# A nanobody against acyl carrier protein

The surface covered here is a largely helical face of an acyl carrier protein from Rhodobacterales, where hydrophobic side chains lie among charged ones. All structures and binding outcomes are computed predictions, with no affinity measurements behind them.

Target: MTATTEALTLDRMRADIAEALDLGPEEVPVDEHLGDLGLDSIALIRLLVGWENIQPSLPSSKLYECETLEEFWQIAKAAQ

Starting nanobody: EVQLQASGGGFVQPGGSLRLSCAASGYTSSLDNVGWFRQAPGKEREFVSAIIDDGEEETYYADSVKGRFTISRDNSKNTVYLQMNSLRAEDTATYYCAPLGNIPLSRLLRNYDYWGQGTQVTVSS

Numbering is sequential along each chain, rather than by an antibody scheme. Initially, the binder's CDR3 loop lies against target Gly35, Ser41 and Glu67, its CDR2 meets Ile42 and Arg46, and its framework covers Ile45, Val49 and Tyr64. Every replacement is in the binder, and each variant is compared with the parent, the best design so far.

## CDR3 and its neighbors on the target

Problem: Binder Asn102 grazes target Asp40, and Ser106 rests on target Glu67. What is the predicted binding outcome of Asn102Val with Ser106Pro?

Solution: No meaningful shift. Val102 remains peripheral, and Pro106 adds contact with target Glu65 to no evident benefit.

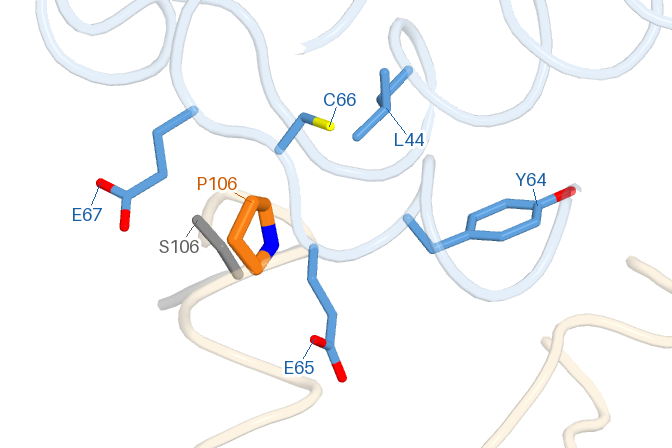
Ser106Pro near target Glu65 and Glu67, with the old side chain gray, the new one orange and target residues blue. Only one of the repeated predictions is pictured each time, with dashes for its possible hydrogen bonds; the text follows the consensus of the predictions, so the two can differ.

Problem: Binder Ile103 hydrogen-bonds through its backbone to target Ser41, and Pro104 touches target Gly35. Do Asn102Ser, Ile103Leu, Pro104Phe and Ser106Arg together enhance predicted binding?

Solution: No, it is essentially unaltered. Phe104 reaches target Leu34, Leu39 and Leu44, and Arg106 pairs with Glu67. Leu103 keeps only part of the bonding to Ser41, which may offset these gains.

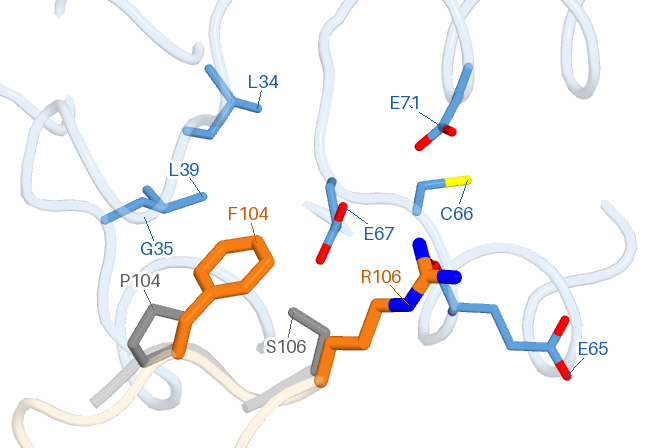
Pro104Phe and Ser106Arg with target Leu34, Leu39 and Glu67.

Problem: Binder Leu105 lies against target Ser41, Leu44 and Tyr64, while Arg107 forms a salt bridge with target Asp36. Is Leu105Val with Arg107Val expected to increase affinity?

Solution: No change is expected. Val105 keeps the same partners, while Val107 loses the bridge, which therefore seems dispensable here.

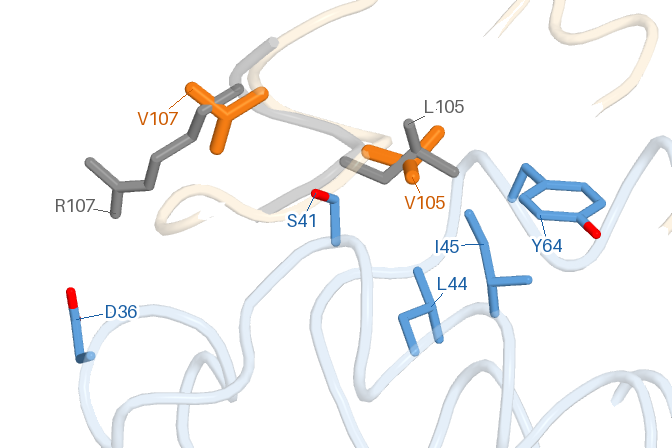
Leu105Val and Arg107Val with target Asp36, Leu44 and Tyr64.

Problem: In CDR2, binder Ile52 touches target Ile42. How would Ile52Leu, joined by Asn102Asp, Leu105Lys and Ser106Phe in CDR3, change modelled engagement?

Solution: It stays about the same. Leu52 still meets target Ile42, Lys105 pairs with Asp36, and Phe106 takes over contact with Leu44. Binder Ile103 loses its bonds to target Ser41, so the loop apparently trades one arrangement for another.

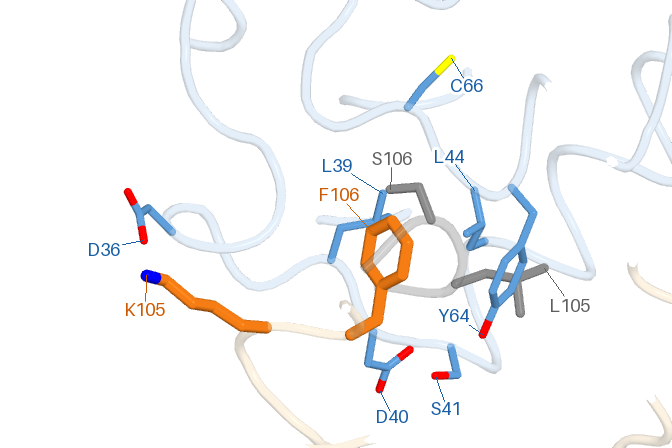
Ser106Phe and Leu105Lys near target Asp36 and Leu44, with the old binder laid onto the new pose.

Problem: Binder Arg107 and Arg110 pair with target Asp36 and Glu67, respectively. Does combining Asn102Ser, Leu105Tyr, Arg107Asp and Arg110Lys reduce the predicted hold?

Solution: No, the hold is largely unaffected. Both salt bridges disappear, but Tyr105 contacts target Leu39 and Leu44 and hydrogen-bonds to the Cys66 backbone, perhaps compensating.

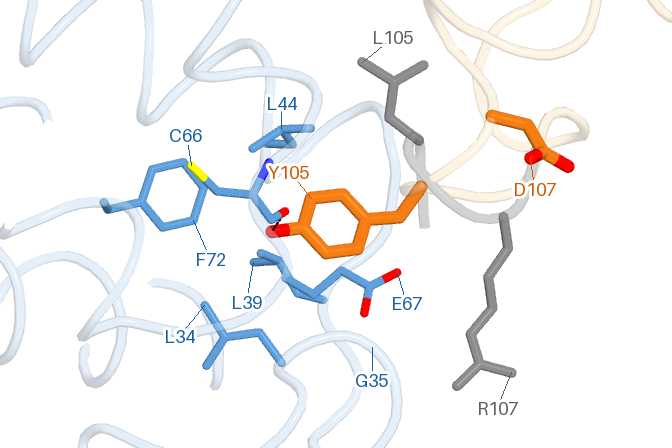
Leu105Tyr and Arg107Asp with target Leu39, Leu44 and Cys66.

## Around the target's Ser41

Problem: The backbone of binder Gly101 hydrogen-bonds to target Ser41, and Pro104 sits at target Gly35. What is the predicted outcome of Gly101Tyr, Asn102Leu, Pro104Ile and Ser106Ile?

Solution: A reduction in binding, with no reliable pose from which to read contacts. A bulky tyrosine might crowd the approach to Ser41, but any of these replacements could contribute.

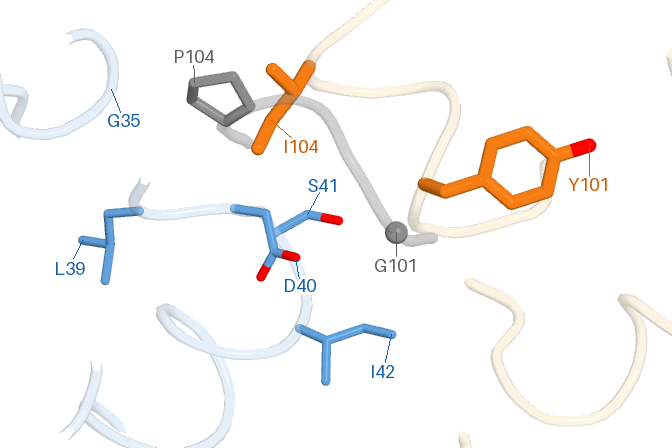
Pro104Ile and Gly101Tyr near target Gly35 and Ser41, with the variant laid onto the parent's pose.

Problem: Binder Leu109 brushes target Tyr64, which Leu105 also contacts. Is predicted binding enhanced by Asn102Ser, Leu105Phe, Arg107Ile and Leu109Gln?

Solution: No, it is about the same. Phe105 retains target Leu44 and Tyr64, but the other new residues make no lasting contact, and binder Ile103 releases target Ser41. The contacts do not explain why these losses cost so little.

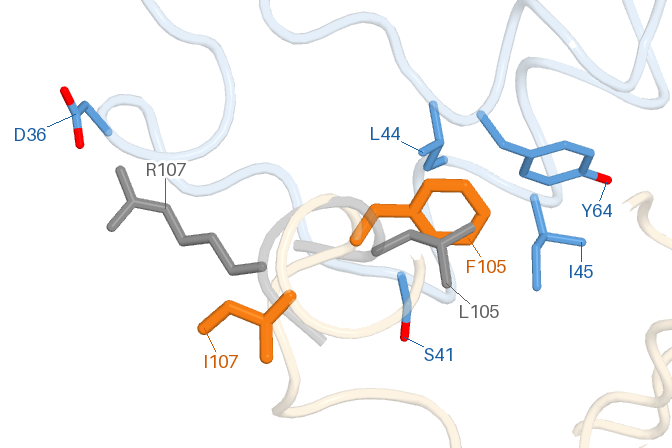
Leu105Phe and Arg107Ile with target Asp36, Leu44 and Tyr64.

Problem: Binder Leu105 touches target Ser41, Leu44 and Tyr64, and Ser106 touches Glu67. Is Leu105Tyr with Ser106Thr expected to raise affinity?

Solution: No change is expected. Tyr105 again reaches target Leu39 and the Cys66 backbone while leaving Ser41 and Tyr64, and Thr106 stays on Glu67. This looks like an even exchange, and the starting design remains the parent.

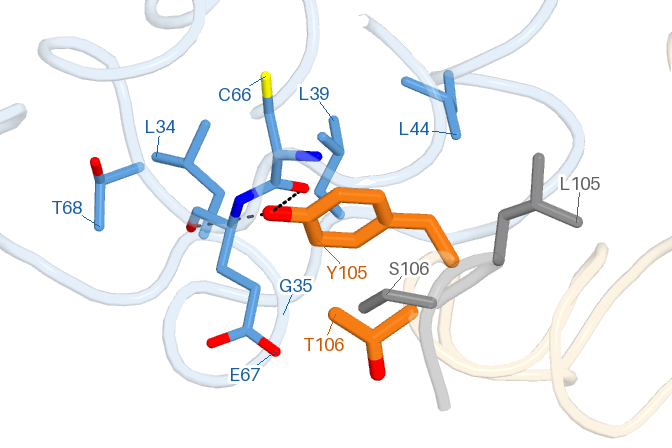
Leu105Tyr and Ser106Thr with target Leu39, Cys66 and Glu67.

Problem: Binder Gly101 and Ile103 both bond to target Ser41 through their backbones. How would Gly101Thr with Ile103Leu change modelled engagement?

Solution: It strengthens engagement, and this variant becomes the parent. Both positions still bond to Ser41. Farther away, binder Ile52 gains target Arg46, and binder Tyr60 and Tyr61 gain target Ser60. The whole nanobody may seat better, though neither replacement can be credited alone.

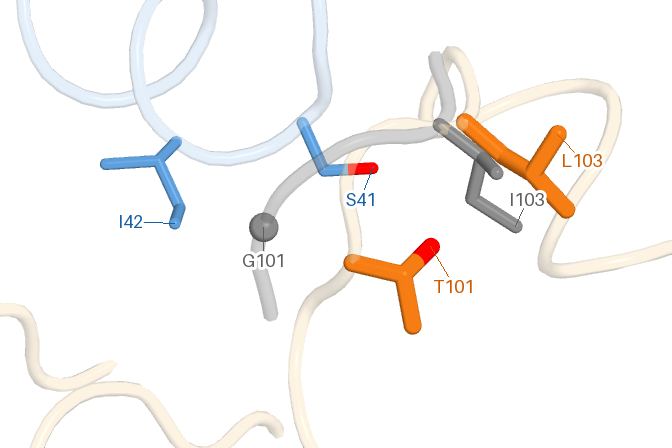
Gly101Thr and Ile103Leu beside target Ser41 and Ile42.

## From the target's Glu67 to its Arg46

Problem: In this parent, binder Ser106 rests against target Glu65 and hydrogen-bonds to Glu67. Does Ser106Gly reduce the predicted hold?

Solution: Yes, the hold is reduced. Gly106 only skims target Tyr64 and Glu65. The pose shifts, gaining contacts with target Arg46 but losing CDR2 packing on Ile45. Without a side chain here, the loop is probably more flexible and less well supported.

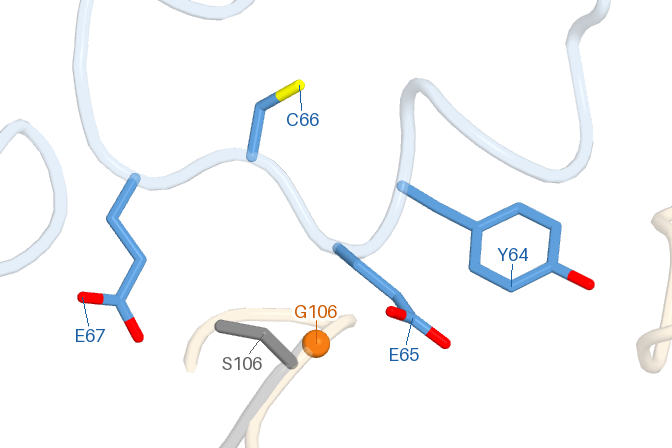
Ser106Gly near target Glu65 and Glu67.

Problem: Binder Asn33, in CDR1, touches target Ile42, and Ile52 lies on Ile45 and Arg46. Binder Arg107 pairs with target Asp36, while Leu108 grazes Ser41. What is the predicted outcome of Asn33Met, Ile52Arg, Arg107Thr and Leu108Phe?

Solution: A large reduction in binding. Met33 keeps its partner, but Thr107 and Phe108 have none. Arg52 puts positive charge beside target Arg46, binder Asp54 loses its salt bridge to that arginine, and packing on target Ile45 erodes. Repulsion is a plausible cause, though it is not tested alone.

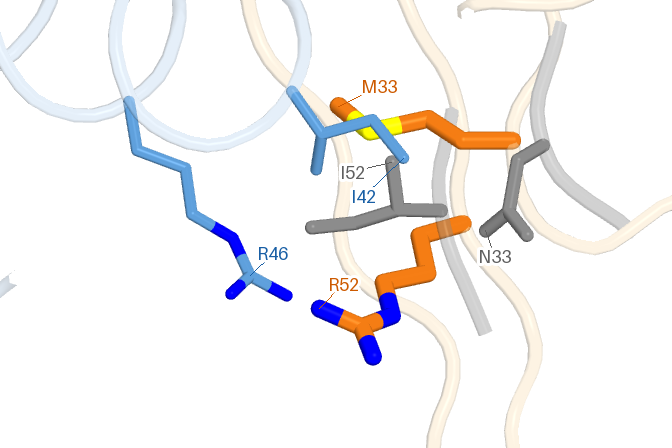
Ile52Arg and Asn33Met near target Ile42 and Arg46, with the old binder laid onto the new pose.

Problem: Binder Pro104 now only brushes target Gly35, Leu39, Asp40 and Ser41. Does Pro104Met enhance predicted binding?

Solution: Yes, and the replacement is carried forward. Met104 settles against target Leu34, Gly35, Leu39 and Glu67, while binder Leu105 regains target Ser41. A long, flexible, nonpolar side chain probably fills space that proline leaves open.

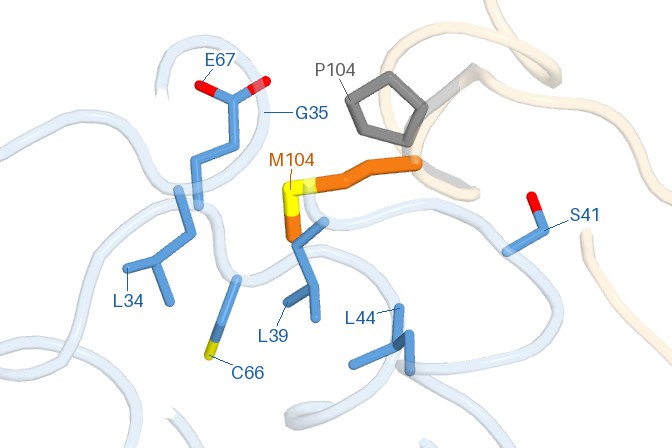
Pro104Met with target Leu34, Gly35 and Leu39.

Problem: Binder Thr101 bonds backbone to backbone with target Ser41, and Met104 covers target Leu34 and Leu39. Is Thr101Asn with Met104Phe expected to increase affinity?

Solution: No, a large decrease is expected. Phe104 extends to target His33 and Leu44, but Asn101 bonds differently to Ser41, and framework hydrogen bonds to target Ser60 and Ser61 disappear. The binder may sit less well overall. Phe104 appeared earlier in a neutral variant, so the ring cannot simply be blamed.

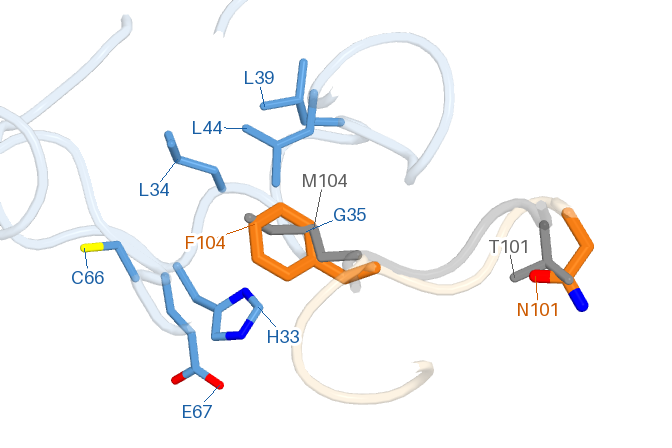
Met104Phe and Thr101Asn with target His33, Leu34 and Leu39.

## CDR2 and CDR3 together

Problem: Binder Gly55 has no stable partner, and Glu58 pairs with target Arg46 and touches Val49. Binder Thr101 bonds to target Ser41, and Ser106 to Glu67. How would Gly55Ser, Glu58Val, Thr101Gly and Ser106Asp change modelled engagement?

Solution: They strengthen it, giving a new parent. Ser55 hydrogen-bonds to target Arg46, Val58 keeps Val49 without the salt bridge, and Gly101 still bonds to Ser41. Asp106 gains a hydrogen bond to target His33, although it sits near the like-charged Glu67. The new bonds may outweigh these costs, but individual contributions are unresolved.

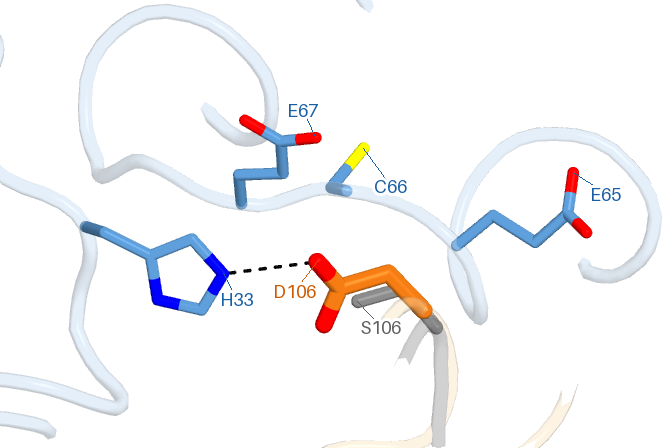
Ser106Asp with target His33, Glu65 and Glu67.

Problem: Binder Ser55 bonds to target Arg46, Leu100 and Gly101 meet Ser41, and Arg107 engages His33 and Asp36. Do Ser55Asn, Leu100Phe, Gly101Ser and Arg107His reduce the predicted hold?

Solution: Yes, greatly. Phe100 adds target Ile45, but binder Phe47 loses it. Asn55 and His107 lose their partners, and Ser101 no longer bonds to target Ser41. Weakening several anchors at once probably explains the drop.

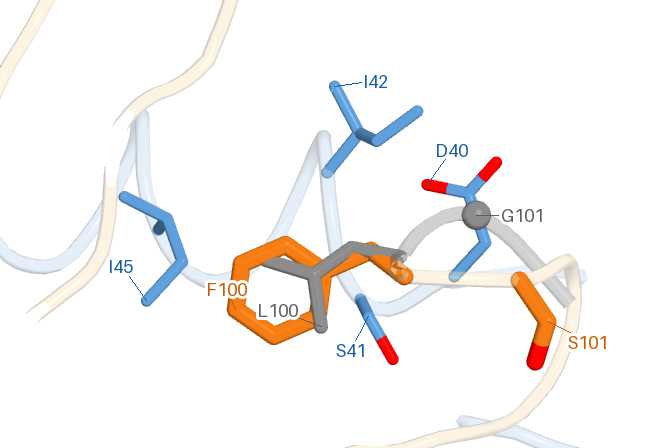
Leu100Phe and Gly101Ser near target Ser41 and Ile45.

Problem: Binder Asn102 lightly touches target Asp40 and Ser41. What is the predicted binding outcome of Asn102Gly?

Solution: No meaningful shift, so the parent stays. Gly102 gains a backbone hydrogen bond to target Asp40, but the asparagine side chain apparently contributes little.

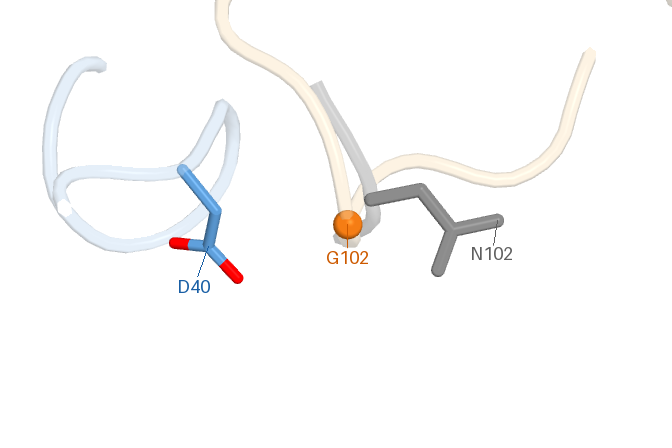
Asn102Gly beside target Asp40.

## The whole interface

The best design carries Gly55Ser, Glu58Val, Ile103Leu, Pro104Met and Ser106Asp, with position 101 back to glycine. It is predicted to bind far better than the start, with a confidently modelled interface.

Final nanobody: EVQLQASGGGFVQPGGSLRLSCAASGYTSSLDNVGWFRQAPGKEREFVSAIIDDSEEVTYYADSVKGRFTISRDNSKNTVYLQMNSLRAEDTATYYCAPLGNLMLDRLLRNYDYWGQGTQVTVSS

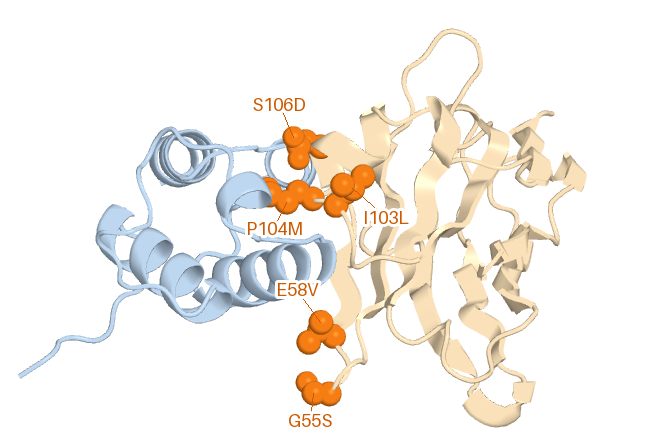
The final complex, with the target pale blue, the binder pale orange and side chains that differ from the start as orange spheres.

The predictions favor nonpolar cover over target Ile42, Ile45 and Val49, supplied by binder Phe47, Ala50, Ile52, Val58 and Tyr60. Target Arg46 suits acidic and hydrogen-bonding partners such as binder Asp54 and Ser55, while binder Tyr61 and Asp63 secure the target's Ser60 and Ser61 region.

In CDR3, they favor backbone bonds from positions 101 and 103 to target Ser41, with glycine or threonine at 101 and leucine at 103. Methionine at 104, against target Leu34 and Leu39, is the only gain traced to a single replacement. Positions 102 and 105 are permissive, and the Arg107 salt bridge is dispensable in the starting design, though its later importance is unresolved.

The predictions argue against glycine at binder position 106 and, less certainly, against positive charge beside target Arg46, tyrosine at binder position 101, and extra bulk that comes at the cost of contacts elsewhere.